Engineer: The target is a class IV adenylate cyclase from Euryarchaeota, with this sequence: MQLGSESQDGDRMVEIEAKLRGHPNLRRVIERLGGKSLGVVDQEDIYLFHPRIEMKDCALRVRIECSNNCKSVKLCYKGPRLTIGMVKQREEIEVHVDDLDKLLSIFRNLGFEVVATVKKKREIFSLGKVEIHLDDVEELGMFLEIEGNSRSEIEKVISELGLSEKEVERRTYLEMLLGG

The starting binder is: RRARRAFRRALDEDGREINRLMLELAFIYAILTSSGLSEGERERYEARFAILWAQFRVAARRRNRRIYRR

Predicted complex (target, then binder):
Amino acid sequence: MQLGSESQDGDRMVEIEAKLRGHPNLRRVIERLGGKSLGVVDQEDIYLFHPRIEMKDCALRVRIECSNNCKSVKLCYKGPRLTIGMVKQREEIEVHVDDLDKLLSIFRNLGFEVVATVKKKREIFSLGKVEIHLDDVEELGMFLEIEGNSRSEIEKVISELGLSEKEVERRTYLEMLLGG
Amino acid sequence: RRARRAFRRALDEDGREINRLMLELAFIYAILTSSGLSEGERERYEARFAILWAQFRVAARRRNRRIYRR
């Protein structure tokens, strides 16, 4: 399956990824497979909800990301999930924002409320055509996300990591925090 | 040890409440946007919706305060 996505602000993108429960030794396994660390970021994901907007399986998120004394703020829309095998596919629209306080004030004045915040430390790896995220999520623990252009490529990497459908986590981090 | 367990329990309770309230709000909103409601029915559902929304805001803000206070 071919994705027509480009990594640009304001463009429509289709995300294909798998999420799996992780364990401490995965970092070494990723490196042994040839994964190259692109760095570590701290992410604070603020999820927004408005009771009179039908969100269904969509999400509205403000992401604060910090690395190497750099800080960025992004507003992200995620469309409904489509699950195919071990991966899920979602529309993703993302835009950089210069002023977090003003952004949150805009949503507050429109009647939005913060549902919850997901905080994590993410190490990002490049491995062939996929991007691997090794996440240490506050309150939830270790997880792995694999993003790529095709289901088969992602599932191949899952197998090479010594993982299988048994480790697949279909819930979002937000769902895990709120389901508790 | 007791404090840590109580903290986790409070977070879990707030999370479950938030999730329940989101589902109820979505259900009531679907009713409010449907056709066929009488004026009295609409008023009743709007009142319940407002109560649930207030409860949601309390639960969400309380959970956020617990996290950021640690």
């Amino acid at each position: 399956m071919q994705l027509g996505s480009e990594s640009q602000d304001g463009d429509r993108m289709v995300e294909i990824e798998a999420k799996l429960r992780g364990h401490p030794n995965l970092r070494r396994v990723i490196e042994r497979l040839g994964g190259k660390s692109l760095g570590v970021v701290d992410q604070e994901d603020i999820y927004l909800f408005h009771p009179r907007i039908e969100m269904k399986d969509c999400a509205l998120r403000v992401r604060i990301e910090c690395s190497n004394n750099c800080k960025s703020v992004k507003l992200c829309y995620k469309g409904p999930r489509l699950t195919i095998g071990m991966v899920k596919q979602r529309e993703e629209i993302e835009v950089h924002v210069d002023d977090l306080d003003k952004l949150l004030s805009i949503f507050r004045n429109l009647g939005f409320e913060v549902v919850a915040t997901v905080k994590k430390k993410r190490e990002i790896f490049s491995l062939g055509k996929v991007e691997i995220h090794l996440d240490d999520v506050e309150e939830l623990g270790m997880f792995l996300e694999i993003e790529g252009n095709s289901r088969s490529e992602i599932e191949k990497v899952i197998s090479e990591l010594g993982l299988s459908e048994k480790e697949v986590e279909r819930r979002t981090y937000l769902e895990m925090l709120l389901g508790g | 040890r007791r404090a840590r367990r109580a903290f986790r329990r409070a977070l879990d309770e707030d999370g479950r409440e938030i999730n329940r309230l989101m589902l109820e709000l979505a259900f009531i909103y679907a009713i409010l946007t449907s056709s066929g409601l009488s004026e009295g029915e609409r008023e009743r559902y709007e009142a319940r919706f407002a109560i649930l929304w207030a409860q949601f805001r309390v639960a969400a803000r309380r959970r956020n305060r617990r996290i950021y206070r640690r």

How does it sit?

Analyst: All structures and outcomes here are computed, with a model's interface score standing in for measurement. The binder lays two helices against the target. From the first, Ile18, Met22 and Leu25 rest on target Leu178, Phe49 and Pro51, respectively. From the second, Trp53 and Phe56 cover target Phe49, Arg57 and Arg61 pair with target Glu113, and Glu46 pairs with target Arg52.

Engineer: What happens with lysine in place of Thr33 in the first helix, plus leucine in place of Phe49 and phenylalanine in place of Arg63 in the second?

Analyst: That candidate scores above the start and becomes the parent sequence. Arg63 only grazed target Ala116 and Leu177, whereas the phenylalanine packs against both and Leu178, a nonpolar patch that suits a ring. Position 33 has no lasting contact either way, and Leu49 gives up packing against target Pro51 and Arg52. Phe63 is the likeliest contributor, but the substitutions come together.

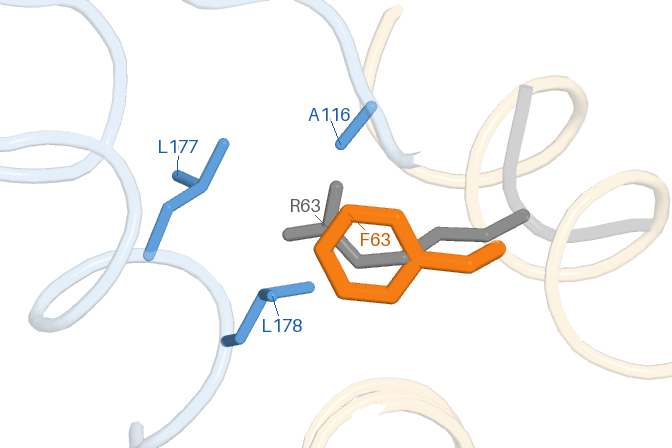
Phenylalanine (orange) in place of Arg63 (gray), with target Ala116, Leu177 and Leu178 (blue). Here and below, any dashes link polar atoms that lie close in one sampled model; the discussion ignores those that don't recur across predictions.

Engineer: And arginine in place of Asp12 in the first helix, with glutamine in place of Tyr68 in the tail?

Analyst: It is inferior by the score. In the parent sequence, Tyr68 hydrogen-bonds to the backbone of target Thr117 and Lys119 and packs against them and Glu138. Glutamine trades all that for a hydrogen bond to target Glu44, probably the main cost, since position 12 loses only a glancing contact.

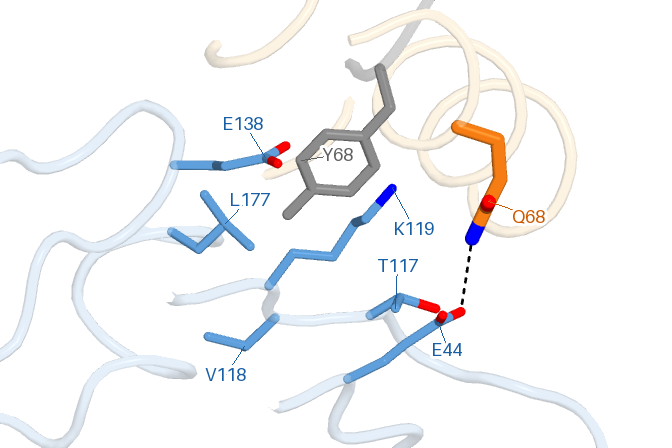
Glutamine in place of Tyr68, with target Glu44, Thr117, Lys119 and Glu138.

Engineer: How about histidine in place of Asn19 in the first helix, and arginine in place of Tyr68?

Analyst: This pair scores far below the parent sequence. Histidine leaves target Leu178, where asparagine packed, for Gly180. Arginine forms a salt bridge with target Glu44 but abandons the tyrosine's site on the strand. Either shift could matter.

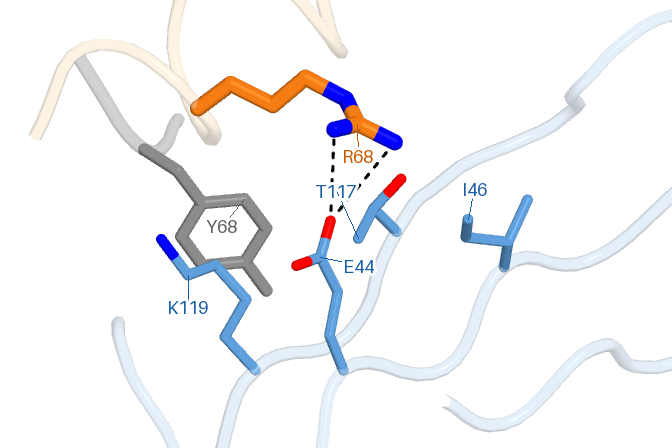
Arginine in place of Tyr68, with the earlier binder laid onto the new pose, near target Glu44, Thr117 and Lys119.

Engineer: What about tryptophan in place of Asn19, isoleucine in place of Ala30 and phenylalanine in place of Ile67?

Analyst: The candidate is far inferior by the score, and the model cannot place it reliably. Asn19 and Ala30, in the first helix, lay against target Leu178 and Met55, and Ile67, in the second, against target Glu139 and Leu177. All three replacements are bulkier, so crowding is plausible.

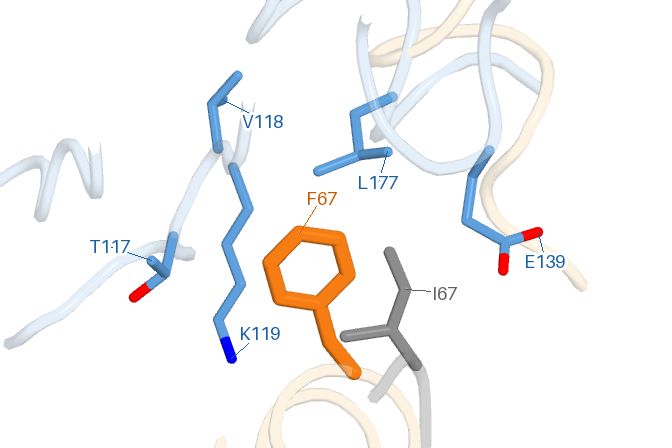
Phenylalanine in place of Ile67, laid onto the earlier pose, near target Thr117, Glu139 and Leu177.

Engineer: Suppose we have leucine in place of Ala26 in the first helix and serine in place of Trp53 in the second?

Analyst: That scores below the parent sequence. Position 26 touches target Glu54 either way. Tryptophan spanned target Phe49, Pro51 and Glu113, while the small serine reaches only Pro51, so lost coverage is the likely cause.

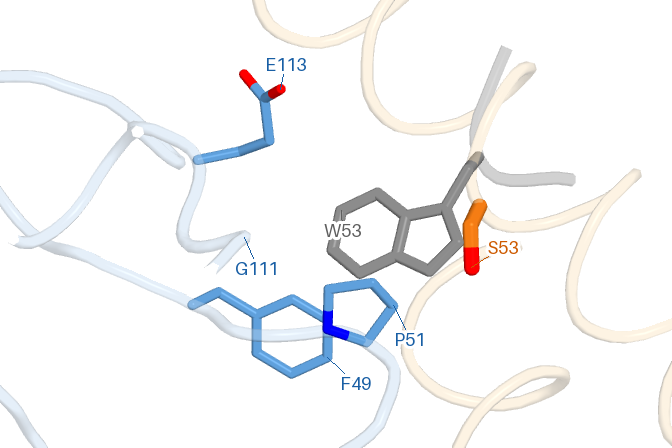
Serine in place of Trp53, with target Phe49, Pro51 and Glu113.

Engineer: What does arginine in place of Phe7 do, early in the first helix?

Analyst: It is superior by the score and is carried forward. Phenylalanine had no stable partner, whereas the long, positive arginine forms a salt bridge with Glu139 in a target loop. Binder Asn19 also gains a hydrogen bond to the backbone of target Leu178.

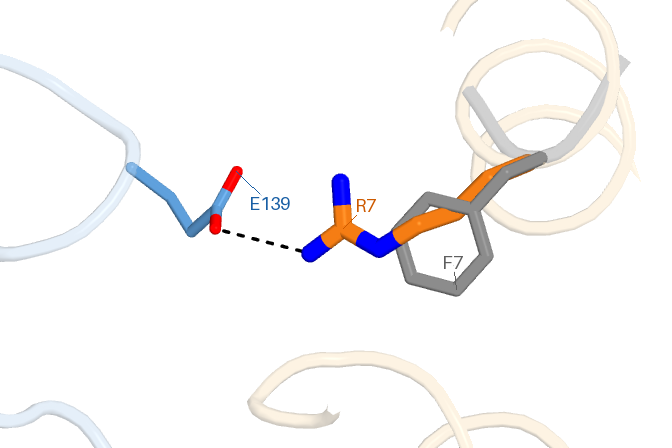
Arginine in place of Phe7, with target Glu139.

Engineer: And tyrosine in place of Ala30, arginine in place of Phe63 and isoleucine in place of Asn64?

Analyst: Together they score far below the parent sequence, with no dependable placement. Ala30 only brushed target Met55, but Phe63 covered the nonpolar patch. Its neighbor Asn64 hydrogen-bonded to the backbone of target Val115, which isoleucine's side chain cannot do. The blame cannot be divided.

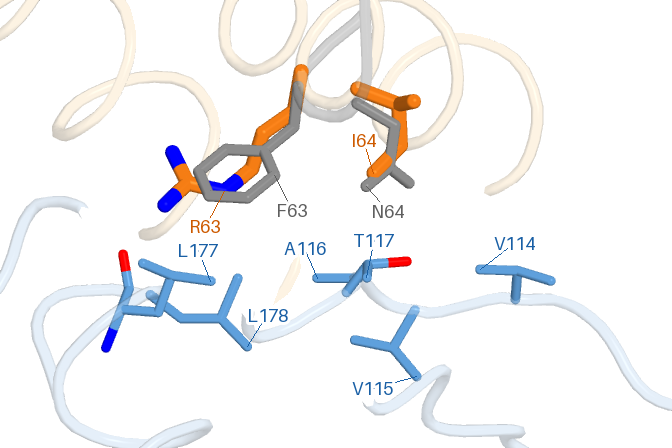
Arginine in place of Phe63 and isoleucine in place of Asn64, laid onto the earlier pose, near target Val115, Ala116, Leu177 and Leu178.

Engineer: How does serine in place of Tyr29, in the first helix, fare with methionine in place of Ile67?

Analyst: By the score, it is inferior. Tyrosine packed against target His50, Pro51 and Met55, while serine rests on target Arg52 and hydrogen-bonds to its backbone. Methionine keeps isoleucine's partners, though binder Tyr68 loses its bond to target Lys119.

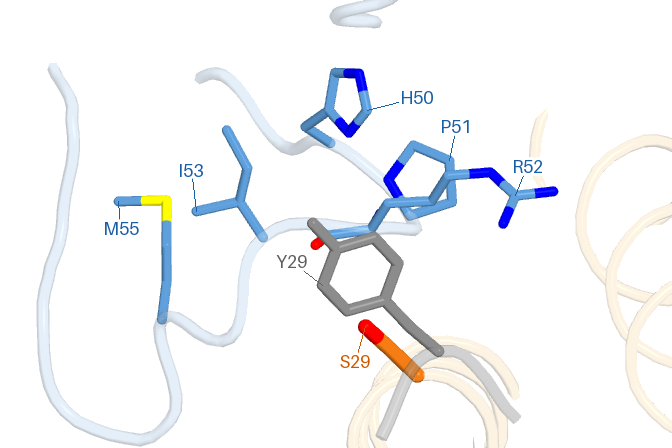
Serine in place of Tyr29, with target His50, Pro51, Arg52 and Met55.

Engineer: And methionine in place of Ile67 alone?

Analyst: It scores far below the parent sequence, which suggests methionine was the burden in that pair. It still touches target Glu139 and Leu177, and although binder Asn19 slips off target Leu178, the contacts hardly explain such a drop. Perhaps the branched, less flexible isoleucine fits more snugly.

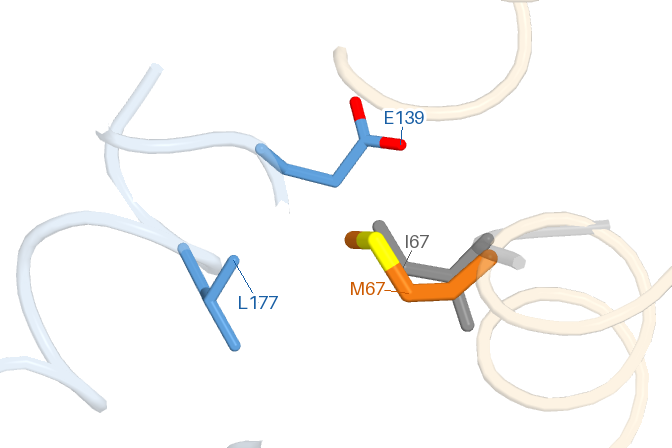
Methionine in place of Ile67, with target Glu139 and Leu177.

Engineer: What about leucine in place of Asn19 with serine in place of Tyr29?

Analyst: This candidate scores above the parent sequence and replaces it. Leucine gives up asparagine's backbone hydrogen bond but offers target Leu178 a nonpolar partner. Serine again trades the ring's packing for a bond to the backbone of target Arg52, and binder Arg16 gains bonds to the backbone of target Leu178 and Gly179. Neither substitution can take sole credit.

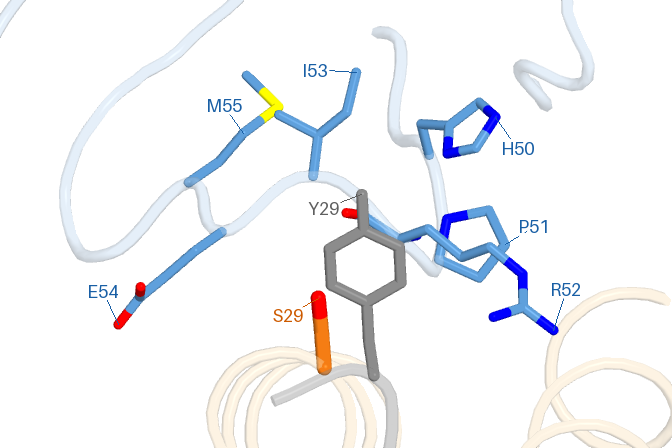
Serine in place of Tyr29, with target His50, Pro51, Arg52, Glu54 and Met55.

Engineer: What does arginine in place of Tyr68 do by itself?

Analyst: The result is inferior by the score. Tyrosine bonded to the backbone of target Thr117 and Lys119 and packed against Lys119, Glu138 and Glu139. Arginine holds on to nothing despite those glutamates, suggesting the site favors a ring with a hydroxyl over a complementary charge.

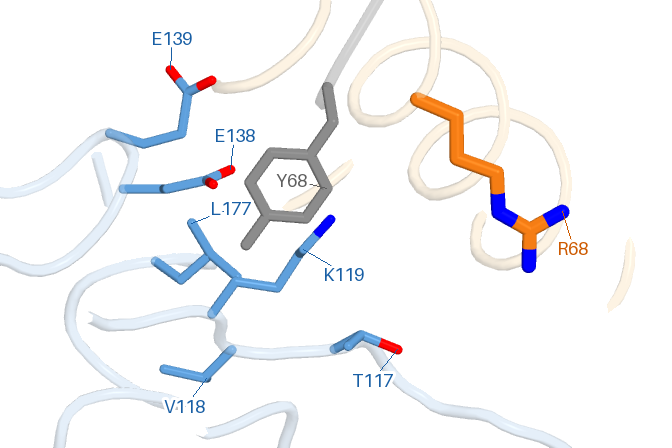
Arginine in place of Tyr68, with target Thr117, Lys119, Glu138 and Glu139.

Engineer: How about glutamine in place of Arg8, in the first helix, and glutamine in place of Asn64?

Analyst: The pair scores far below the parent sequence. Neutral Gln8 loses the salt bridge to target Glu139. Gln64, a carbon longer than asparagine, leaves the backbone of target Val115 to touch Ala116 and bond to Thr117. Both changes may contribute.

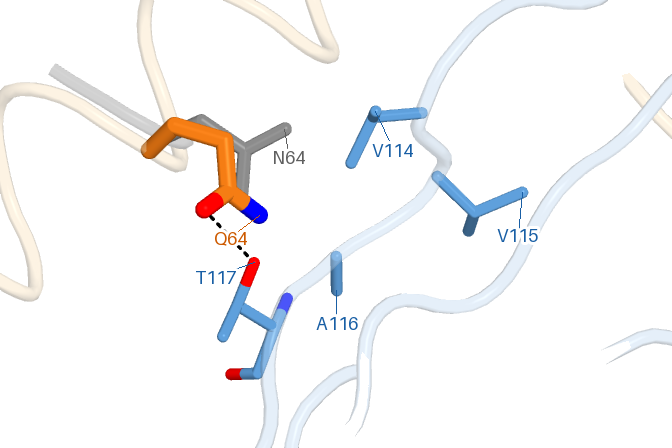
Glutamine in place of Asn64, with target Val115, Ala116 and Thr117.

Engineer: And glutamine in place of Arg8, with lysine in place of Arg57 and methionine in place of Ile67?

Analyst: That is far inferior by the score. Gln8 merely skims target Glu139. In the second helix, Lys57 still touches target Glu113 but loses arginine's salt bridge despite keeping the charge. Met67 keeps its partners, yet it was costly alone, so the lost bridges may not be the whole story.

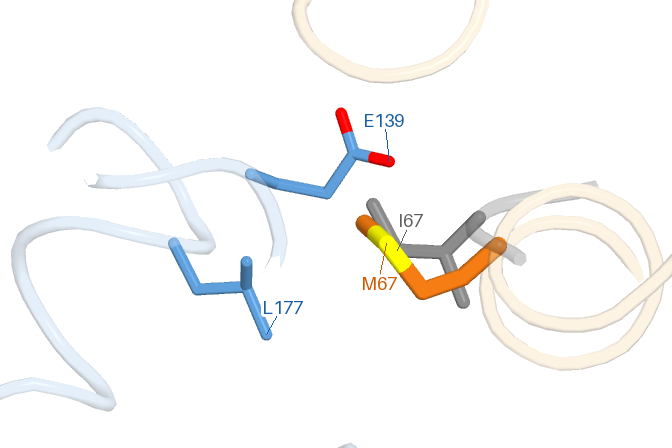
Methionine in place of Ile67, with target Glu139 and Leu177.

Engineer: What happens with methionine in place of Gly15, histidine in place of Lys33 and asparagine in place of Ile67?

Analyst: The candidate falls far below the parent sequence in score, and its position is uncertain. In the first helix, Gly15 lay just beside target Leu178, perhaps leaving little room for methionine, and Lys33 only skirted the target's Arg52 loop. Polar asparagine seems a poor substitute for isoleucine against target Leu177.

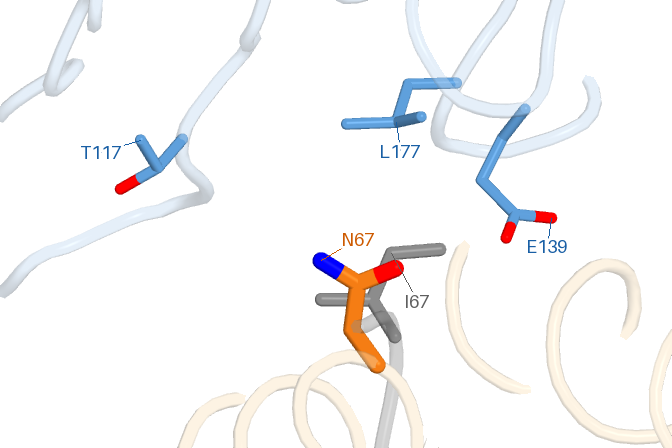
Asparagine in place of Ile67, laid onto the earlier pose, near target Thr117, Glu139 and Leu177.

Engineer: And methionine in place of Arg69, in the tail?

Analyst: It scores about level, so the parent sequence stays. Neither side chain keeps hold of the target, which fits the lack of effect.

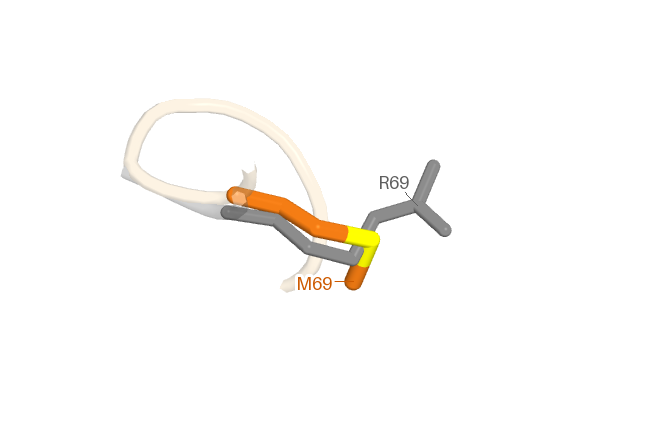
Methionine in place of Arg69, with no target residue close enough to draw.

Engineer: What about leucine in place of Ala26 with glutamine in place of Asn64?

Analyst: By the score it is far inferior, and no trustworthy pose emerges. Ala26 had no regular contact in this parent sequence, while Asn64 held the backbone of target Val115. Every candidate changing Asn64 has dropped sharply, which points to that bond, though always alongside other substitutions.

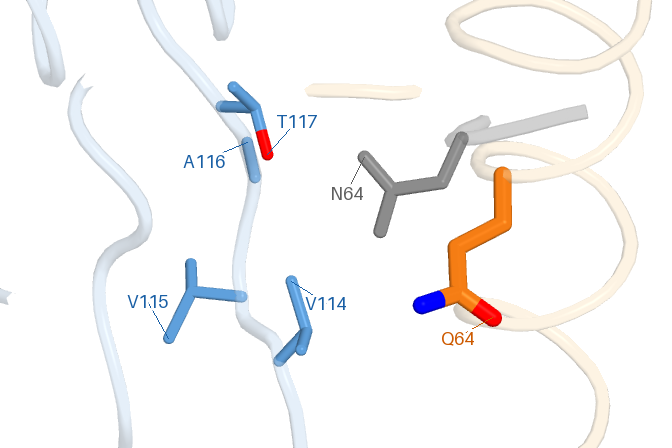
Glutamine in place of Asn64, laid onto the earlier pose, near target Val115, Ala116 and Thr117.

Engineer: And asparagine in place of Phe63?

Analyst: It scores far below the parent sequence, and the model cannot settle on a placement. The ring covered target Ala116, Leu177 and Leu178, which a small, polar amide is unlikely to do. This single substitution shows how heavily the predicted binding leans on Phe63.

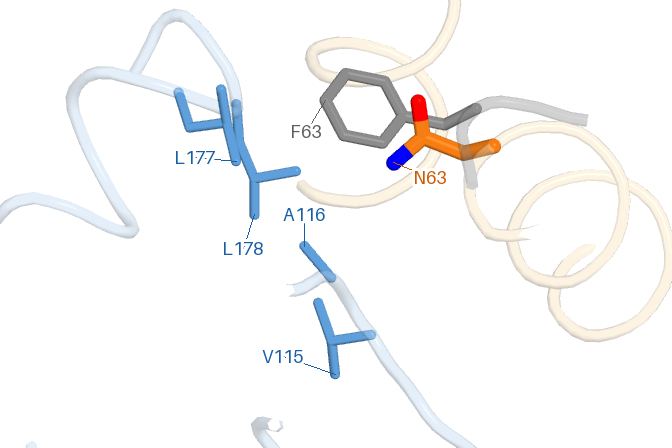
Asparagine in place of Phe63, with target Val115, Ala116, Leu177 and Leu178.

Engineer: Which design is best overall?

Analyst: The one carrying Arg7, Leu19, Ser29, Lys33, Leu49 and Phe63. It scores far above the start, with a confidently predicted interface, and its sequence is: RRARRARRRALDEDGREILRLMLELAFISAILKSSGLSEGERERYEARLAILWAQFRVAARRFNRRIYRR

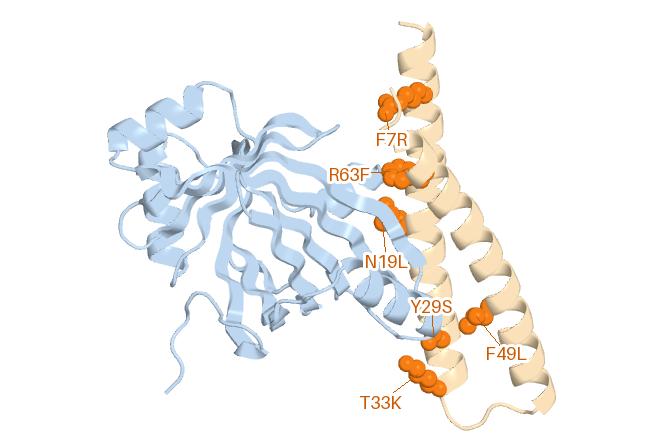
The final complex, with the target pale blue, the binder pale orange and side chains that differ from the start as orange spheres.

Engineer: So what does this target want from a binder?

Analyst: The predictions favor nonpolar cover for two patches. Binder Phe63, Ile67, Ile18 and Leu19 gather around target Leu177 and Leu178, while binder Trp53, Phe56, Met22 and Leu25 cover target Phe49. Around these, they favor binder arginines at 7 and 8 facing target Glu139 and at 57 and 61 facing target Glu113, plus a glutamate at 46 for target Arg52. They also favor side chains that reach the target's backbone: binder Asn64 to Val115, Tyr68 to Thr117 and Lys119, and Ser29 to Arg52.

The clearest things to avoid in the binder are a small polar residue at 63, methionine at 67 and arginine at 68. On evidence from combined substitutions only, the predictions also discourage shrinking Trp53, changing Asn64, neutralizing Arg8 and putting bulky rings at 19.